A nanobody against a Streptomyces SCP2 domain

The target was an SCP2 domain-containing protein from an unclassified Streptomyces, possibly represented here by a single domain. The site comprised a helical surface and an adjoining strand and loop.

Target sequence: MRLLSEEWLAERLRLGSALPVVPGATAVVQHEVHGDAGPARYFDDIREGRLTDSRLGVHPTPHAVIRYQRSVELAMLCGEIDAVSGVISGRITVEGDLNRLLPLVSVLQTPAAIEVLRQLNAVTSD

Starting nanobody (VHH), 124 residues: QVQLVESGGGLVQAGGSLKVSCAASGRTSDILITAWFRQAPGKEREFVSGITDNDYTHYADSVKGRFTISRDNTKNTVSLQMDSLKPEDTAVYYCAALTIFRGSGSVSKTYDYWGQGTQVTVSS

Predicted starting complex, target first:
Amino acid sequence: MRLLSEEWLAERLRLGSALPVVPGATAVVQHEVHGDAGPARYFDDIREGRLTDSRLGVHPTPHAVIRYQRSVELAMLCGEIDAVSGVISGRITVEGDLNRLLPLVSVLQTPAAIEVLRQLNAVTSD
Amino acid sequence: QVQLVESGGGLVQAGGSLKVSCAASGRTSDILITAWFRQAPGKEREFVSGITDNDYTHYADSVKGRFTISRDNTKNTVSLQMDSLKPEDTAVYYCAALTIFRGSGSVSKTYDYWGQGTQVTVSS
């Protein structure tokens, strides 16, 4: 599956919908991923730690927007960097309601979420 | 509003150690991440290390194993212990803070507040 394709997002959604419930981890997150062909945009609708919707395009009312290079998406998939380390180092910029994002940090650090990335990486082509 | 003041820079021989500190004042409860960046003459500013308000740490590959970031909430201070210093570590070291957004319609950079910097010079 090509990175950031509709097929890729559908598989990502399937894997992320099966994550354990994490109370209060609820946010709409807009992604803006920059590459040679210009920005690719997709959003995540996350409810109680589970991905309930994720599609290409712009959500009308996201709680937060995250921006990063395509190379950062690949680095996160292969485990070179996690999202928190990306924000700390400035490779990921975050705008919007950070209080909505904080509970998502706990989700991203679980073994289940790490396994989702490993499985998605195994089917991802650049 | 947050103010950041670096201290502890200086001249040190290669292989030596130095500790730089960042004191925060103002609305320090709004700080989520404190980080160190550095800039050598003629080079772009680069990330060194950062720490979150719950003590999650991250290091640039070039300093990992040699530098240790820590924070002291009682003093609102974040410190960077730099061991096994090399001449290529010579730079101005900047403290930066990321805070919670409170406004609307404003585009923020990754780090909202910056200190004035402290010079670290490593001689051969």

Residues are numbered sequentially along each chain, not by an antibody convention. All structures, and all verdicts on whether binding rose, fell or held, came from computation rather than measurement.

At the outset, binder Ile33 (CDR1), Phe47 (framework), Thr52, Tyr56 and His58 (CDR2) and Tyr111 (CDR3) gathered around target Ile88. Each variant was built on the current lead, meaning the best design up to that point, and compared with it.

(1) Phe101Ile/Ser106Arg altered CDR3, where Phe101 grazed target Gly96 and Leu98 and Ser106 had no lasting contact. Predicted binding improved, and the variant became the current lead. Ile101 made no persistent contact, while Arg106 lay against target Gly96. Binder Gly105 and Val107 gained backbone hydrogen bonds to the backbones of target Leu98 and Gly96, respectively. This pairing probably outweighed the loss of binder His58's hydrogen bond to target Ser85 and of some packing on target Glu95 and Gln109. Neither mutation could be credited alone.

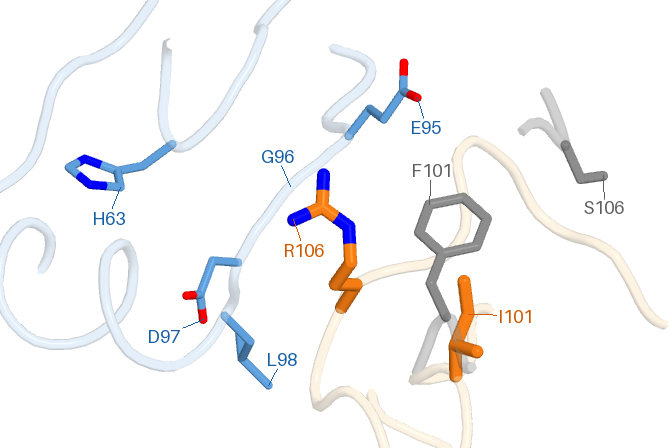
Ser106Arg and Phe101Ile near target Glu95, Gly96 and Leu98, with old side chains in gray, new ones in orange and target residues in blue. In every panel, a dashed line is a polar contact in that particular model; the text counts only contacts that most of the models share.

(2) Ile33Val/Tyr111Leu changed two neighbors of target Ile88: Ile33 packed against it, and Tyr111 hydrogen-bonded to its backbone. By the model's reckoning, this was a far weaker binder than the current lead. No reliable complex emerged. Valine is shorter than isoleucine and leucine lacks tyrosine's hydroxyl, so either could have been responsible.

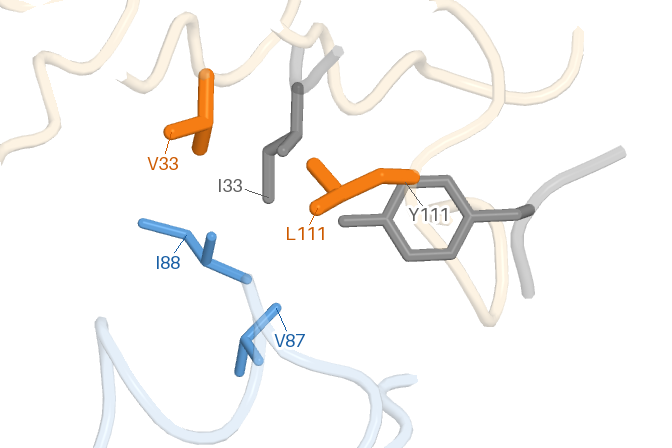
Ile33Val and Tyr111Leu beside target Val87 and Ile88.

(3) In Thr52Trp/His58Ser/Gly105Tyr, Thr52 had rested on target Ile88, His58 on Ser85 and Ile88, and Gly105 had paired with the target backbone at Leu98. The mutations left the predicted hold much looser, with the nanobody's placement uncertain. Two large rings had been added and a packing ring removed, and their effects could not be separated.

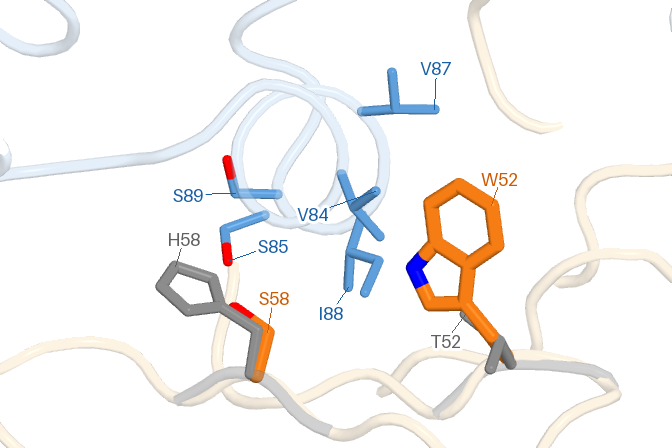
His58Ser and Thr52Trp, overlaid on the earlier pose, near target Val84, Ser85 and Ile88.

(4) Thr52Phe exchanged the small CDR2 residue touching target Ile88 for an aromatic one. Here, computed binding became much worse, and no dependable binding mode was found. The loop as it stood may have been unable to accommodate the ring.

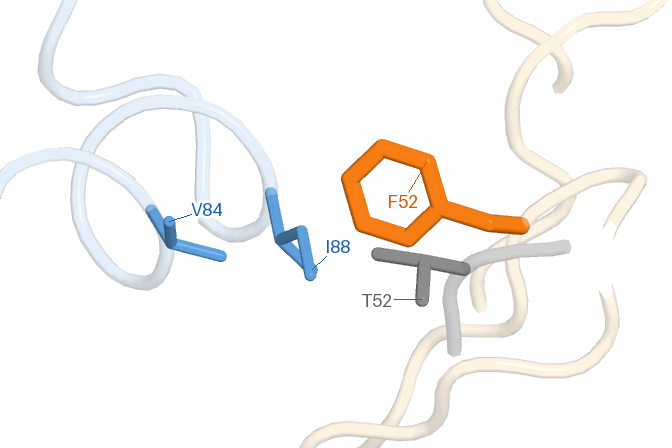
Thr52Phe beside target Val84 and Ile88.

(5) Ala35Lys/Ser108Lys replaced a CDR1 residue that brushed target Ile88 and a CDR3 residue that brushed target Val94. The model rated the variant far weaker than the current lead and could not settle its position. Long, charged side chains may have been poorly suited to these nonpolar neighbors.

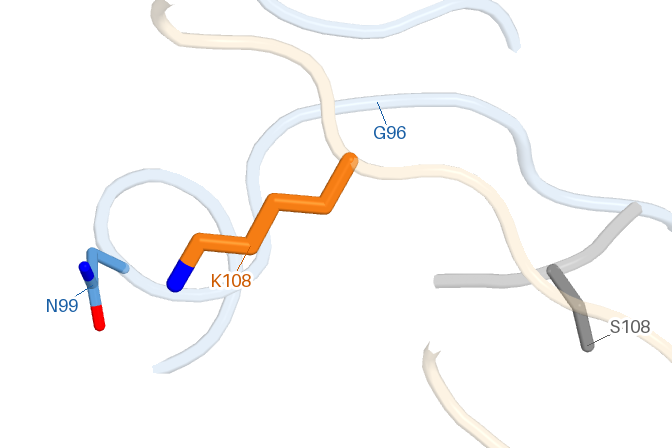
Ser108Lys, overlaid on the earlier pose, with target Gly96 and Asn99.

(6) Ser108Ala removed the hydroxyl from the residue skimming target Val94. The expected grip stayed about as it was, and the lead was retained. Alanine kept the same faint contact, and binder His58 regained its hydrogen bond to target Ser85. The serine hydroxyl appeared dispensable.

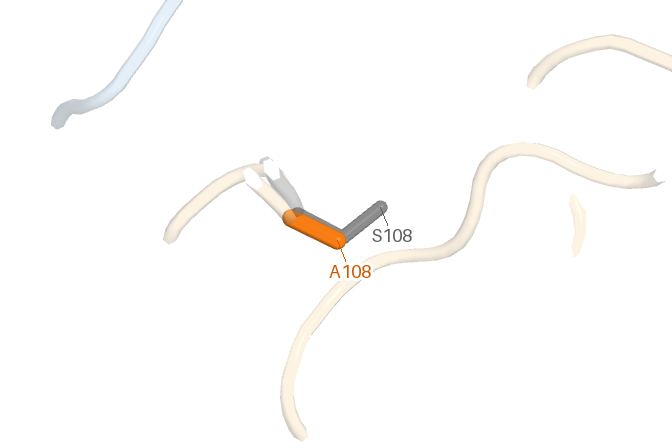
Ser108Ala, with no target residue near enough to be drawn.

(7) Leu32Tyr/Ile51Pro/Tyr111Phe involved light contacts from Leu32 to target Leu98 and from Ile51 to target Ile88, along with Tyr111's hydrogen bond. Predicted binding fell steeply, leaving no trustworthy pose. Phenylalanine could not supply the hydroxyl, but proline might also have distorted the start of CDR2, and Tyr32 added bulk.

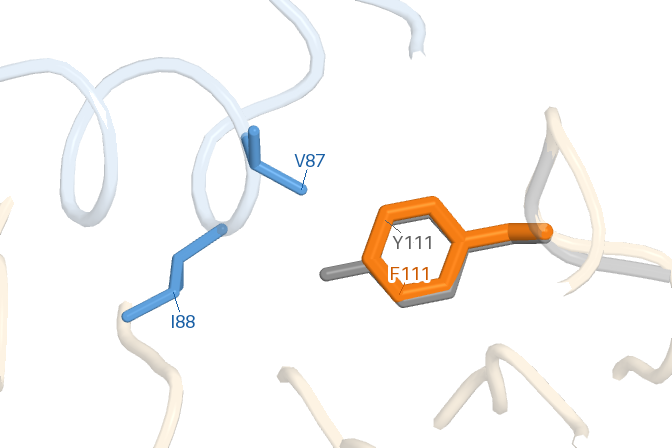
Tyr111Phe, overlaid on the earlier pose, beside target Val87 and Ile88.

(8) In Leu32Ile/Val107Ile, Leu32 had grazed target Leu98, while Val107 had packed on it and paired with the backbone of target Gly96. The variant was modelled as about equal to the current lead, which stayed in place. Both isoleucines preserved those contacts, and binder His58 again bonded to target Ser85. Similar aliphatic side chains seemed interchangeable here.

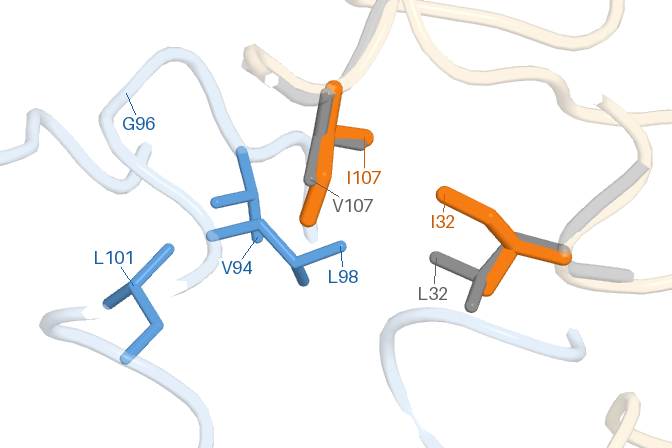
Val107Ile and Leu32Ile near target Val94, Gly96, Leu98 and Leu101.

(9) Ile33Tyr/Ile51Met/Ser108Trp changed Ile33, which packed on target Ile88, and two residues in marginal contact with target Ile88 and Val94, respectively. The computed hold was far looser, and the complex was poorly defined. Crowding by either new ring was a plausible cause.

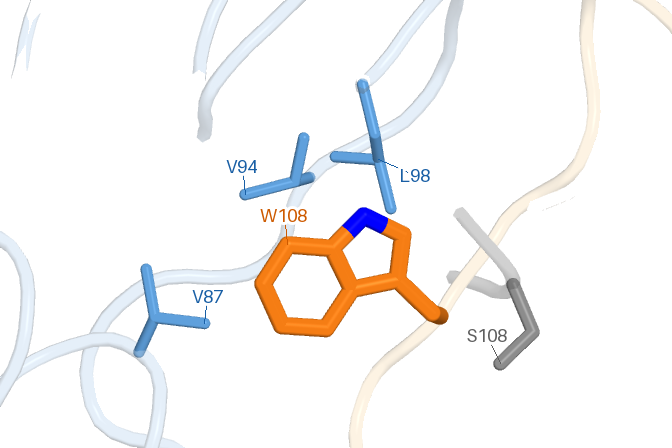
Ser108Trp near target Val87, Val94 and Leu98.

(10) Gly105Met added a side chain to a CDR3 residue whose backbone was hydrogen-bonded to that of target Leu98. With this mutation, predicted binding improved, and the variant became the current lead. Met105 kept the bond and also packed on target Leu98 and Asn99. Its flexible, nonpolar side chain probably covered surface that glycine had left exposed.

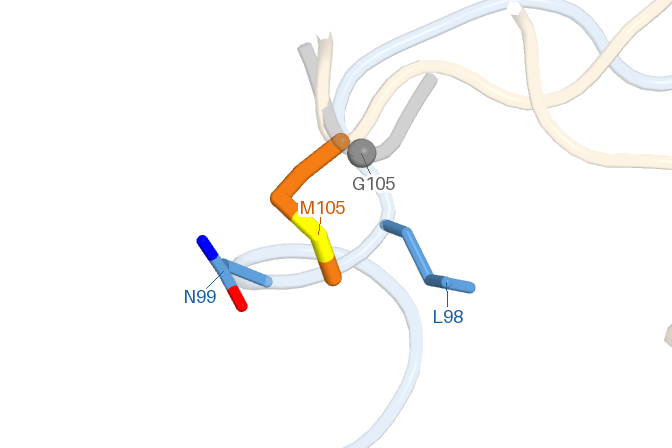
Gly105Met beside target Leu98 and Asn99.

(11) Ala35Asn/Tyr111Ser altered Ala35, at the fringe of target Ile88, and Tyr111, bonded to that residue's backbone. In the model, the variant bound far more weakly than the current lead and adopted no convincing orientation. Serine's hydroxyl probably could not reach as far as tyrosine's, although a polar Asn35 might also have been unfavorable.

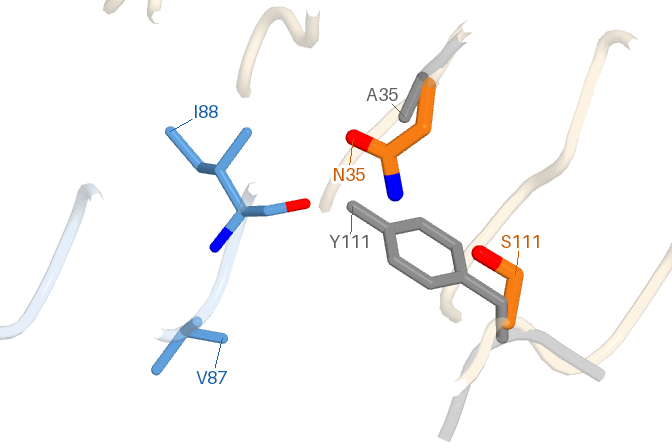
Tyr111Ser and Ala35Asn, overlaid on the earlier pose, near target Val87 and Ile88.

(12) Thr52Phe, at the contact with target Ile88, was now tried on the lead carrying Met105. It left the predicted grip much looser, again without a reliable pose. The change in CDR3 had apparently done nothing to help CDR2 accept the ring.

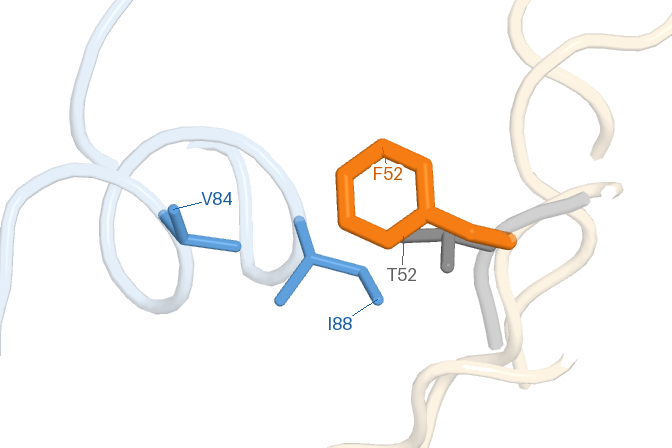
Thr52Phe with target Val84 and Ile88.

(13) Leu98Ile/Met105Ala changed the binder's own Leu98, which grazed target Val87, and Met105, which covered target Leu98 and Asn99. Computed binding got worse, and the lead was kept. Binder Ile98 still touched Val87 lightly, while Ala105 retained the backbone bond but lost the packing. That loss was the likelier cause, in keeping with variant 10.

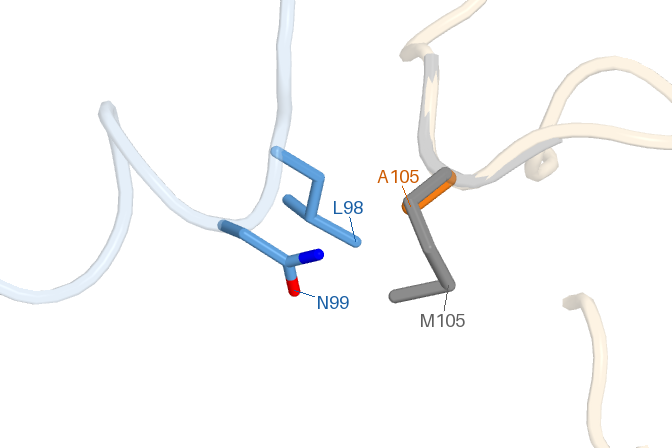
Met105Ala beside target Leu98 and Asn99.

(14) Tyr56Leu/Met105Ile/Tyr111Trp replaced Tyr56, which hydrogen-bonded to target Asp82 and Ser85 and packed on Val84 and Ile88, together with Met105 on target Leu98 and Asn99 and Tyr111 at the Ile88 backbone. The model judged this a much weaker binder than the current lead and could not place it with assurance. Both tyrosine hydroxyls were gone and position 105 had become branched, so no single cause stood out.

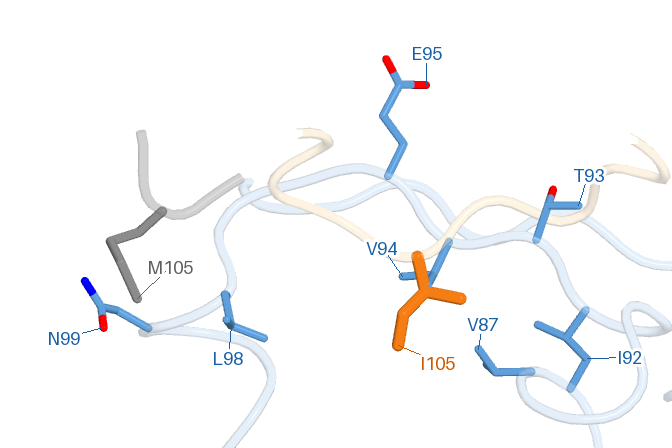
Met105Ile, overlaid on the earlier pose, near target Val94, Glu95, Leu98 and Asn99.

(15) In Thr99Gly/Ser108Ala, both in CDR3, Thr99 had made no lasting contact and Ser108 had skimmed target Val94. The expected hold was looser, and the variant was set aside. Gly99 likewise stayed clear of the target, Ala108 brushed Val94 and Glu95, and binder Met105 lost its packing on target Asn99. Since Ser108Ala had been neutral in variant 6, the glycine was the likelier cause, perhaps through added loop flexibility.

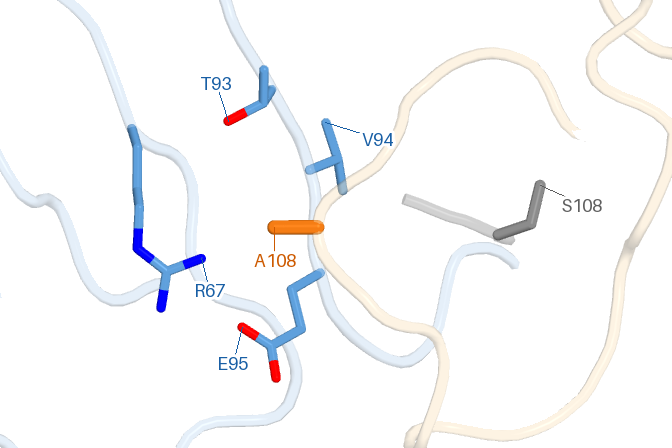
Ser108Ala near target Thr93, Val94 and Glu95.

(16) Thr52Phe/Asn54Gly/Ser108Ala changed Thr52 on target Ile88, the CDR2 residue Asn54, which had no persistent contact, and Ser108 near target Val94. Predicted binding improved, and the variant became the current lead. Phe52 packed on target Val84, Ile88 and Leu102, while Gly54 stayed out of contact and Ala108 still grazed Val94. Binder Ile100 gained packing on target Leu98, and binder Lys109 formed a salt bridge with target Glu95. Binder Tyr56 regained contact with target Gln109 but lost its hydrogen bond to Ser85. Because Thr52Phe had twice fared badly alone, the ring evidently depended on its companions. Gly54 may have let CDR2 bend to seat it, although that mutation was never isolated.

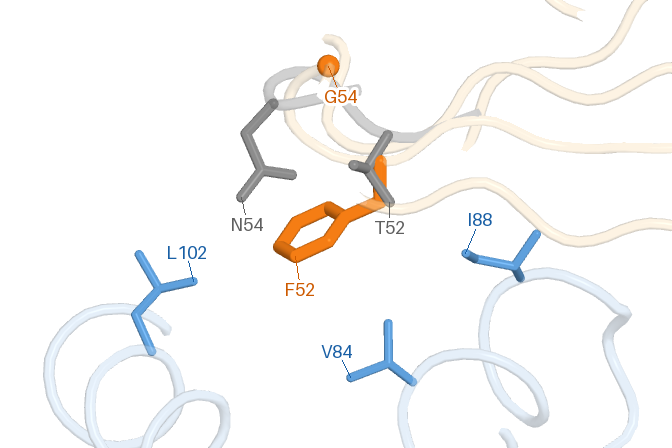
Thr52Phe and Asn54Gly near target Val84, Ile88 and Leu102.

Variant 16 was the best design overall, with a confidently modelled interface and predicted binding far better than at the start. It carried Thr52Phe/Asn54Gly/Phe101Ile/Gly105Met/Ser106Arg/Ser108Ala.

Final sequence: QVQLVESGGGLVQAGGSLKVSCAASGRTSDILITAWFRQAPGKEREFVSGIFDGDYTHYADSVKGRFTISRDNTKNTVSLQMDSLKPEDTAVYYCAALTIIRGSMRVAKTYDYWGQGTQVTVSS

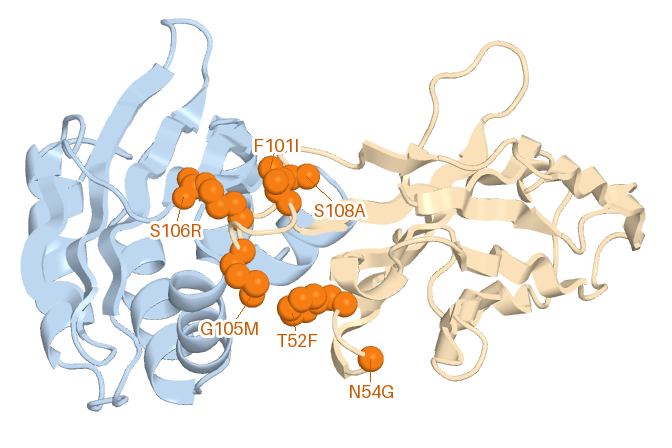
The whole final complex, with the target in pale blue, the binder in pale orange and side chains that differ from the start as orange spheres.

The predictions favored a binder that enclosed target Ile88 with nonpolar and aromatic side chains, here Ile33, Phe47, Phe52 and His58, and hydrogen-bonded to its backbone through Tyr111. Binder Tyr56 extended this cover to target Val84, Val105 and Gln109. They also favored CDR3 backbone pairing with target Gly96 and Leu98, supported by methionine at binder position 105 and valine or isoleucine at 107. At the edge, binder Arg106 packed on target Gly96 and Lys109 complemented target Glu95, while serine or alanine served at binder position 108.

The predictions argued against an aromatic residue at binder position 52 without accompanying changes, and against trimming Met105 or placing glycine at 99. Every variant that replaced binder Tyr111 or Ile33, enlarged Ala35, or put a bulky residue at 108 was predicted to bind far worse, although each of these changes was tested only in combination.